The target is a retrotransposon protein from Cucumis melo var. makuwa.

Target sequence: MKLKGKMDETEPMTETNGTVTDRSKYKKLEMPMFLGENPESWVYRAEHFFEINNLPESEKVKVAVVSFGQDEVDWYRWSHNRKKVESWEDLKSRMFEFFQTRDKRV

Starting antibody Fv, with heavy (HC) and light (LC) chains each numbered sequentially: VH: EVQLVESGGGLVQPGGSLRLSCAASGYTFETYWMHWVRQAPGKGLEWIGGILELVDYEIFSPKFKGRFTISADTSKNTAYLQMNSLRAEDTAVYYCARQGKYTALDYWGQGTLVTVSS VL: DIQMTQSPSSLSASVGDRVTITCRASSSVNSLLLHWYQQKPGKAPKLLIYSASSLESGVPSRFSGSRSGTDFTLTISSLQPEDFATYYCQQFDLYSFLITFGQGTKVEIK

Predicted complex (target, then binder):
Amino acid sequence: MKLKGKMDETEPMTETNGTVTDRSKYKKLEMPMFLGENPESWVYRAEHFFEINNLPESEKVKVAVVSFGQDEVDWYRWSHNRKKVESWEDLKSRMFEFFQTRDKRV
Amino acid sequence: EVQLVESGGGLVQPGGSLRLSCAASGYTFETYWMHWVRQAPGKGLEWIGGILELVDYEIFSPKFKGRFTISADTSKNTAYLQMNSLRAEDTAVYYCARQGKYTALDYWGQGTLVTVSS
Amino acid sequence: DIQMTQSPSSLSASVGDRVTITCRASSSVNSLLLHWYQQKPGKAPKLLIYSASSLESGVPSRFSGSRSGTDFTLTISSLQPEDFATYYCQQFDLYSFLITFGQGTKVEIK
Repeated sequence: MKLKGKMDETEPMTETNGTVTDRSKYKKLEMPMFLGENPESWVYRAEHFFEINNLPESEKVKVAVVSFGQDEVDWYRWSHNRKKVESWEDLKSRMFEFFQTRDKRV
Repeated sequence: EVQLVESGGGLVQPGGSLRLSCAASGYTFETYWMHWVRQAPGKGLEWIGGILELVDYEIFSPKFKGRFTISADTSKNTAYLQMNSLRAEDTAVYYCARQGKYTALDYWGQGTLVTVSS
Repeated sequence: DIQMTQSPSSLSASVGDRVTITCRASSSVNSLLLHWYQQKPGKAPKLLIYSASSLESGVPSRFSGSRSGTDFTLTISSLQPEDFATYYCQQFDLYSFLITFGQGTKVEIK
């Protein structure tokens, strides 16, 4: 059996030092700012961004939150302070519960 | 009322280092991006980088990576710009600015002057 | 990546004139993430218009913003003495999250 052409996961494009906090290294896919609407659509784009850039699990929540609009960062802080966000799946679940069921225009 | 006050500017020799401070008040410091923007005499605005303290995430203009670093101390509501290996072309007024809704820089400090000269 | 080119670089105008400043993006930008700033000599920039056309609180209605294609326009319908300043456009890049300013347009008294 031959191993060929597989993407190498041993050196992710994002690291935890100062050079890897530079979002300009993420190049191939638009990840729009999350403004509190259509969380399923935004999560779909975010997950494609994570996949194409080989984002390690430990960076997904940070990259998501830096892509939030200001009201959504405020929500994340409130949510995180009540119970620490432990993973991307955790954050995603909270986003669906909070933003899919809210109608601020009523 | 939101206020941003820069400090730490002054005269420094080429090759020297300087740390600028941006003291913030009137809002929840860690949930807003804080940016550094400079303006050389008679020139336009130039973005350096920013920090979102809530998740300890920094971003830099490619031009400034390596010599400048950005940090913050939430207990003091203060952001910092550390500048190393300063050159004459780094002479500028340095502003801090808060990022509000839709990424607009809605509040600015008064600026602090850095002069790099022998 | 995205460059913002302002025109003109400077202009001279009289009180009461209609002034138009254009900011052209090198590629398509999101109007929600394009903003205009006013800067008077010796002062910090001040947010004037956000999201291409929305006036910041306290900004007089003589200021307006619009878009046509990759051209964003700031208009002052009747120039006042306090409007002599330098104006900057600024965009936020959705891909890189980098911030880019136009080079500025200086509005001087004629």

All structures and binding outcomes were predicted from modeled complexes, not measured.

## Mutant 1

With HC L54E+Y57L+K101R and LC L32I, predicted affinity fell sharply, and no reliable complex emerged. In the parent, the starting design, HC L54 lay against target Y76 and R77, and HC Y57 against V66. Glutamate may have suited that packing poorly, but no swap was isolated.

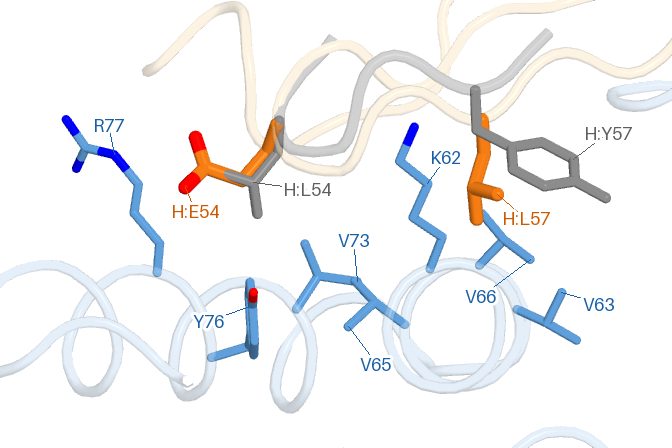
HC Y57L+L54E overlaid on the parent pose near target V66, Y76 and R77, with old side chains gray, new ones orange and target residues blue. These views use one predicted model apiece and draw its polar contacts as dashes; the discussion ignores those that don't recur across predictions.

## Mutant 2

HC Q99E alone had a strongly negative predicted effect and left the binding mode uncertain. The glutamine had only grazed target Q70, so contacts did not explain the loss, although a poorly accommodated charge might.

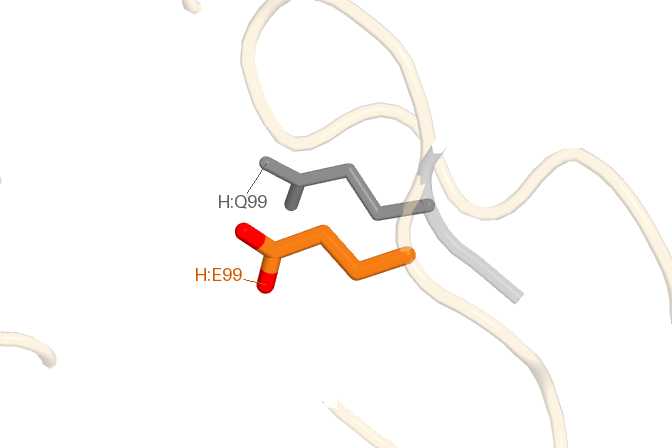
HC Q99E, with no target residue close enough to draw.

## Mutant 3

HC L52V+Y57D+Y102S with LC Y95R lowered predicted affinity steeply, giving no dependable model. HC L52 and Y57 had covered target V66, HC Y102 had met L35, and LC Y95 had met L29 and E30. Smaller or charged replacements probably weakened this largely nonpolar packing.

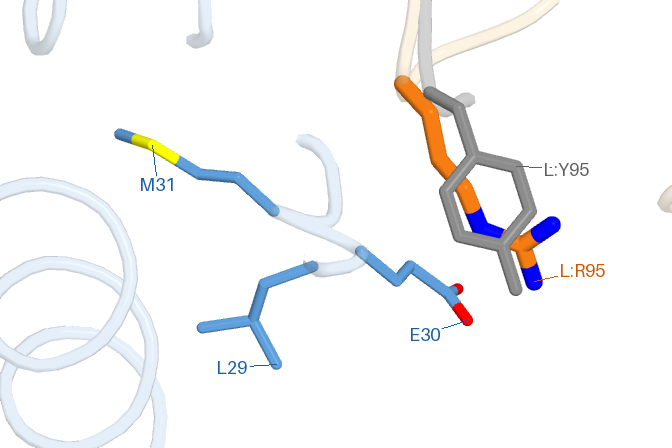
LC Y95R overlaid on the parent pose near target L29, E30 and M31.

## Mutant 4

For HC Y57R+K101P with LC F92V+F97M, the predicted effect was strongly negative, and the pose was unresolved. Proline could not preserve the salt bridge from HC K101 to target D71, and LC F97 gave up the ring that had contacted target R23, V66 and S67. Either might have contributed.

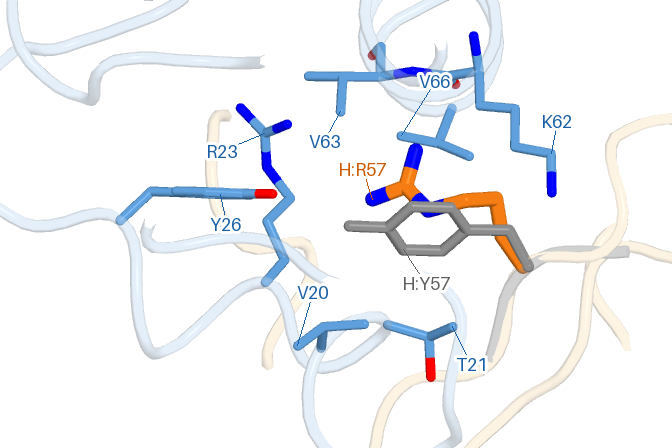
HC Y57R overlaid on the parent pose near target R23, K62 and V66.

## Mutant 5

HC E30D+Y32P+T103I with LC F97L caused a large fall in predicted affinity and could not be placed reliably. The swaps shortened the acid paired with target R77, replaced the residue beside M33, and removed rings contacting Q70 and V66. Proline may also have distorted the first HC loop.

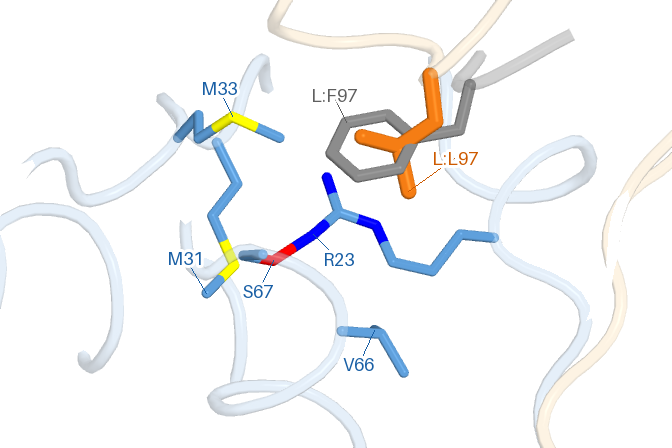
LC F97L near target R23, V66 and S67.

## Mutant 6

With HC W33V+Y57R+K101R and LC L94R, predicted affinity rose. In a shifted pose, LC R94 left target E30 to lie along P32, M33 and L35, hydrogen bonding to the M33 backbone. HC R57 kept the contact with target V66 and gained a salt bridge to E59, despite approaching the like charge of K62. HC R101 retained the bridge to target D71.

The smaller HC V33 no longer reached target V66, while HC L52 gained V65 and V73. A hydrogen bond from HC T31 to target D74 was lost. Arginine's combination of long reach and polar tip may have helped, though no single swap could be credited. This mutant became the parent.

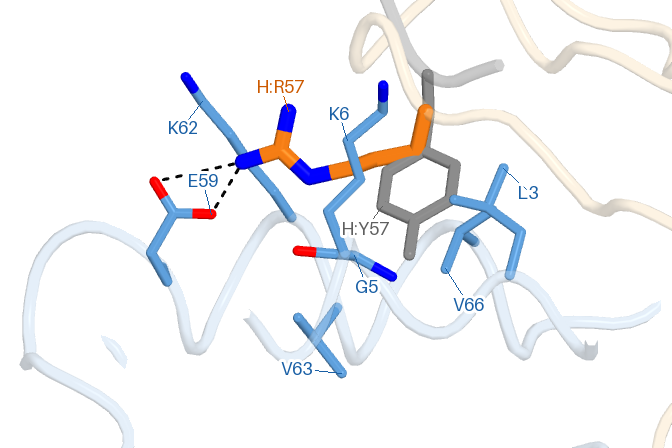
HC Y57R near target E59, K62 and V66.

## Mutant 7

HC E58R with LC R94E+S96V+F97G sent predicted affinity far below the parent's, without a trustworthy pose. LC R94 and F97 had both rested on target P32 and M33. Reversing one charge and deleting the other side chain plausibly undermined that patch.

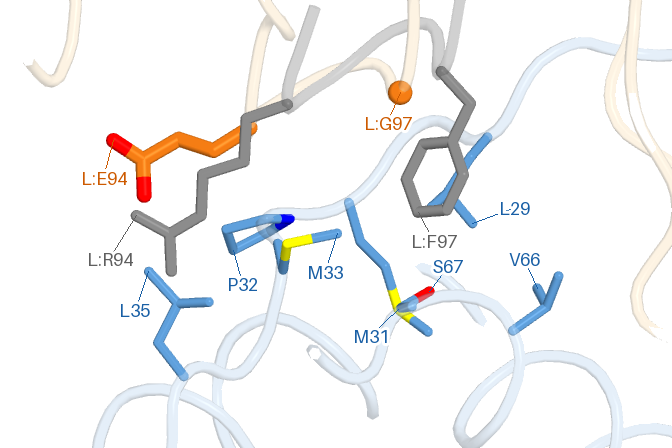
LC R94E+F97G near target P32, M33 and S67.

## Mutant 8

The predicted effect of HC Y32F+G50L+R57T with LC L33A was strongly negative. HC F32 still met target Q70, but HC T57 kept only V66, losing E59 and K62. The pose moved, and the bridge from HC R101 to target D71 broke. HC L50 and LC A33 made no consistent target contact, so any influence was probably indirect.

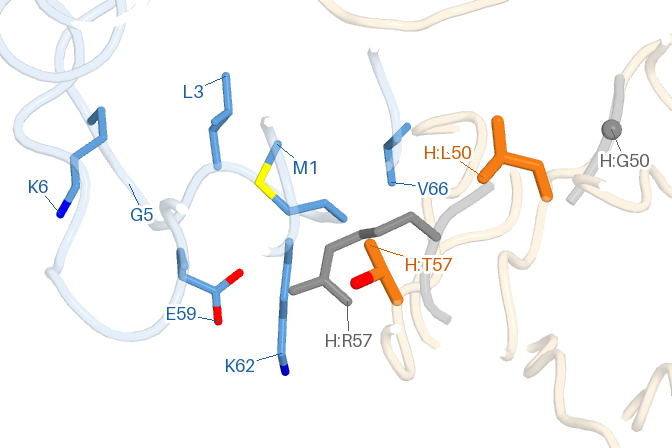
HC R57T+G50L near target E59, K62 and V66.

## Mutant 9

HC T28I+I59V with LC R94V+S96T reduced predicted affinity greatly. LC V94 still touched target P32 and M33 but lost L35 and both hydrogen bonds to M33 as the pose shifted. New packing of HC I28 on target R77 and LC T96 on S24 apparently did not compensate.

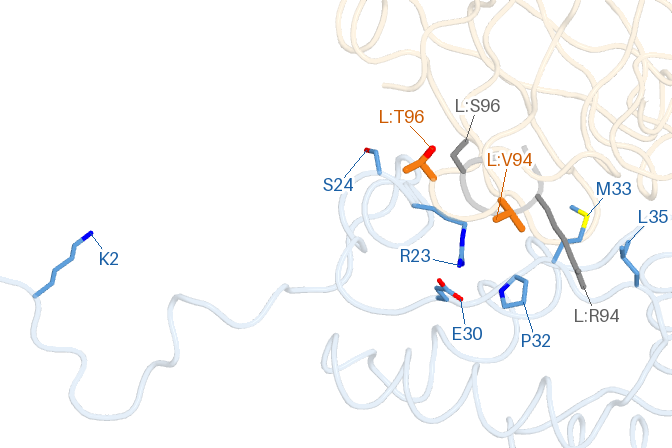
LC R94V+S96T near target S24, P32, M33 and L35.

## Mutant 10

With HC E30R+R57E+E58M and LC R94W, predicted affinity dropped steeply, and no clear binding mode remained. Two charge reversals likely turned attraction into repulsion: HC E30 had paired with target R77, and HC R57 with target E59. LC R94 also lost its hydrogen-bonding guanidinium group.

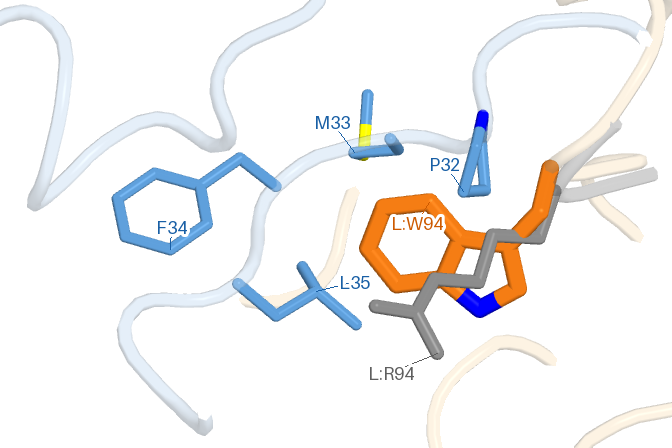
LC R94W overlaid on the parent pose near target P32, M33 and L35.

## Mutant 11

HC L54Y with LC F97R had a large negative predicted effect and produced no credible complex. HC L54 had contacted target Y76 and R77, and LC F97 had contacted P32, M33 and S67, a mostly nonpolar surface that may disfavor a charge in the ring's place.

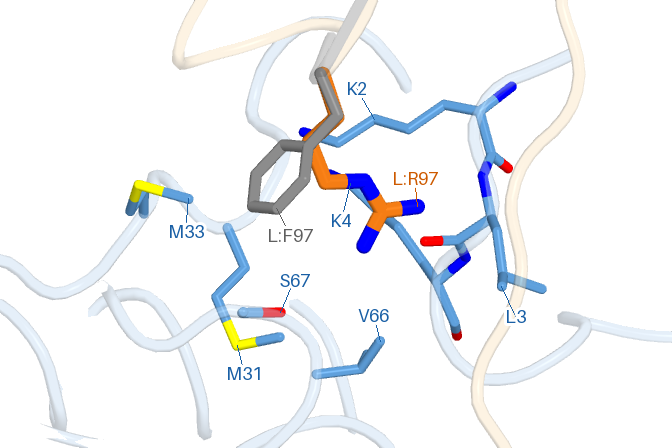
LC F97R overlaid on the parent pose near target M31, M33 and S67.

## Mutant 12

HC L54Y alone lowered predicted affinity. Tyrosine still met target Y76 and R77, but the pose shifted, and HC L52 lost target V65 and V73, suggesting that the larger ring displaced the loop. The fall was smaller than in mutant 11, implicating LC F97R there.

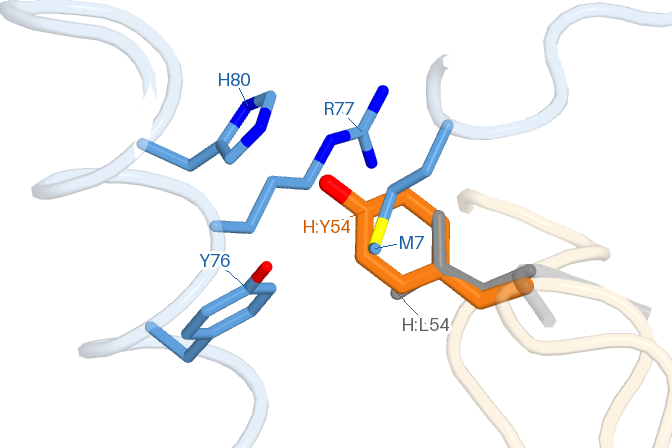
HC L54Y near target Y76 and R77, with the parent overlaid on the new pose.

## Mutant 13

For HC T28Q+T31V+I59A with LC Y95S, predicted affinity fell heavily, and placement was uncertain. HC T31 had packed against target R77 and made a backbone hydrogen bond to Q70. LC Y95 had contacted target P32 and hydrogen bonded to R45, a reach that serine probably could not match.

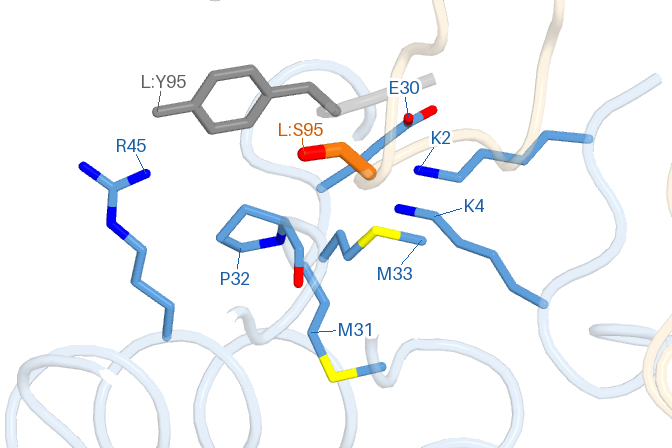
LC Y95S overlaid on the parent pose near target P32 and R45.

## Mutant 14

The predicted effect of HC I59L was negative. Neither side chain held a lasting target contact, but the pose moved, and HC L52 lost target V73. The altered branching may have acted through loop shape.

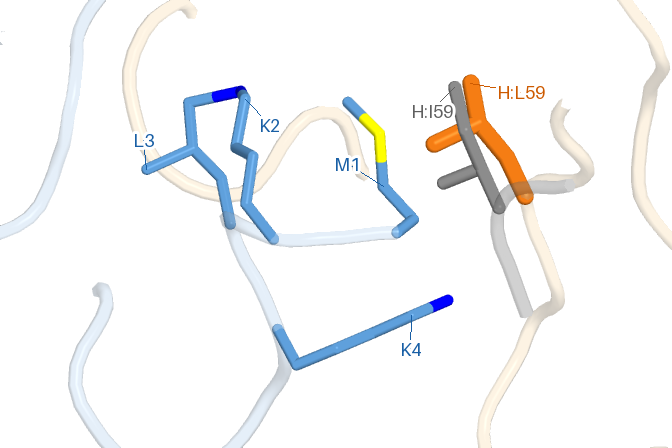
HC I59L near target M1, K2, L3 and K4.

## Mutant 15

HC E30D+E58I+I59L+R101K brought a large decline in predicted affinity. HC D30 preserved the salt bridge to target R77, whereas HC K101 lost D71 and HC I58 lost a marginal contact with K4 in a shifted pose. The mutant also carried HC I59L, already unfavorable alone.

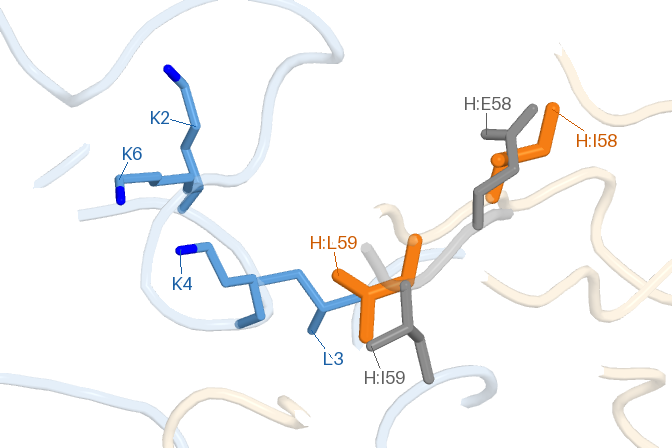
HC E58I+I59L near target K2, K4 and K6.

## Mutant 16

HC Y32L alone cut predicted affinity sharply, leaving no convincing pose. The tyrosine had rested against target Q70. Leucine may have lacked the flat surface needed to support that contact or the surrounding loop.

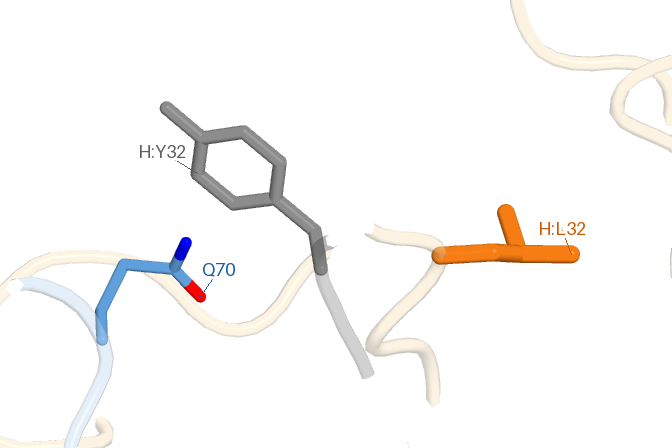
HC Y32L overlaid on the parent pose near target Q70.

## Mutant 17

LC S96A raised predicted affinity. Serine had only brushed target E30, whereas alanine packed against K28, although HC L54 lost target R77. A methyl group may have suited the lysine's hydrocarbon stem better than a hydroxyl did. This mutant became the parent.

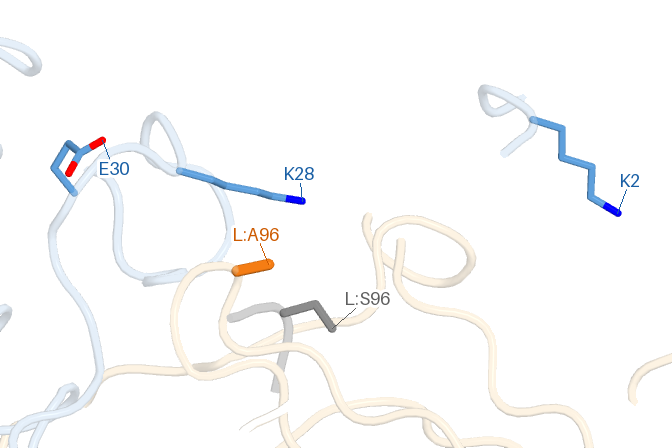
LC S96A near target K28 and E30.

## Mutant 18

HC R57L with LC F92V had a positive predicted effect and was retained. HC L57 gave up target T21 and the E59 salt bridge but kept K62 and V66, gained M1, and removed the like-charge pairing with K62. LC V92 no longer reached target M33.

As the pose shifted, HC T31, L54 and V55 picked up target V73, R77 and Y76, respectively, while HC L52 lost V73 and HC R101 lost D71. Nonpolar packing may have outweighed the lost bridges, though the swaps were not separated. Both had appeared in unfavorable combinations (mutants 1 and 4), so their value may depend on context.

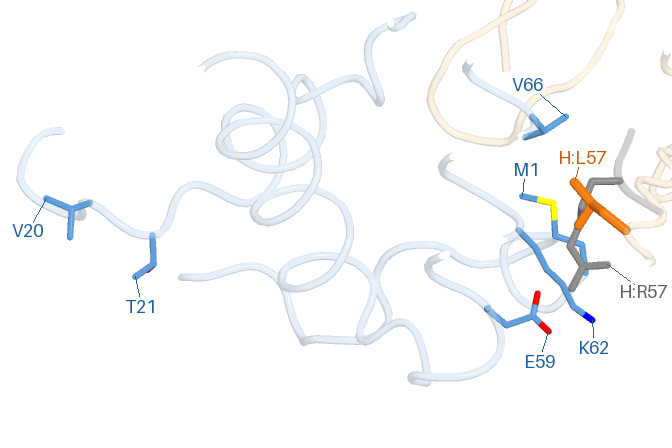
HC R57L near target M1, E59, K62 and V66.

## Final design and target preferences

Mutant 18 was the best design, with predicted affinity far above the start and a confidently modeled interface. It carried HC W33V+Y57L+K101R and LC F92V+L94R+S96A.

Final sequence: VH: EVQLVESGGGLVQPGGSLRLSCAASGYTFETYVMHWVRQAPGKGLEWIGGILELVDLEIFSPKFKGRFTISADTSKNTAYLQMNSLRAEDTAVYYCARQGRYTALDYWGQGTLVTVSS VL: DIQMTQSPSSLSASVGDRVTITCRASSSVNSLLLHWYQQKPGKAPKLLIYSASSLESGVPSRFSGSRSGTDFTLTISSLQPEDFATYYCQQVDRYAFLITFGQGTKVEIK

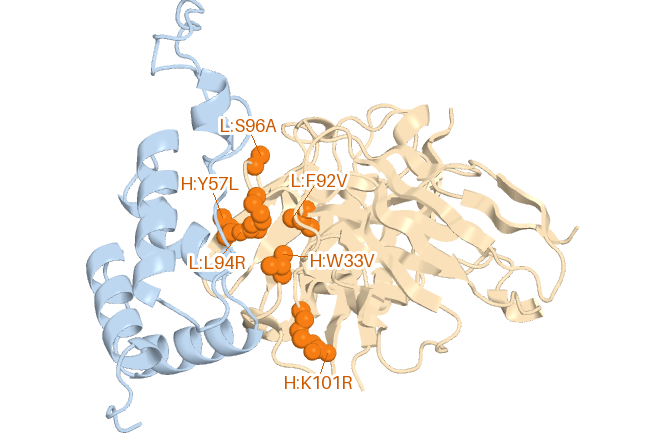
The final complex, with the target pale blue, the binder pale orange and side chains changed from the start as orange spheres.

The predictions favored aliphatic side chains at HC 52, 54, 55 and 57 over the target's helical K62, V65, V66 and Y76. Beside these, they favored an acid at HC 30 for target R77, with HC T31 and the ring of HC Y32 meeting Q70. Salt bridges to target E59 and D71 appeared dispensable.

Along target K28 to M31, the preferred set was arginine at LC 94, finally hydrogen bonded to the M31 backbone and S67, tyrosine at LC 95 and alanine at LC 96. LC F97 supplied a ring against target M1, M31, F49 and V63.

The clearest swaps to avoid were HC Q99E, Y32L, L54Y and I59L, each unfavorable alone. Mostly on evidence from combined swaps, the predictions also disfavored replacing LC R94, Y95 or F97, reversing the charge at HC 30, and placing an acid at HC 57.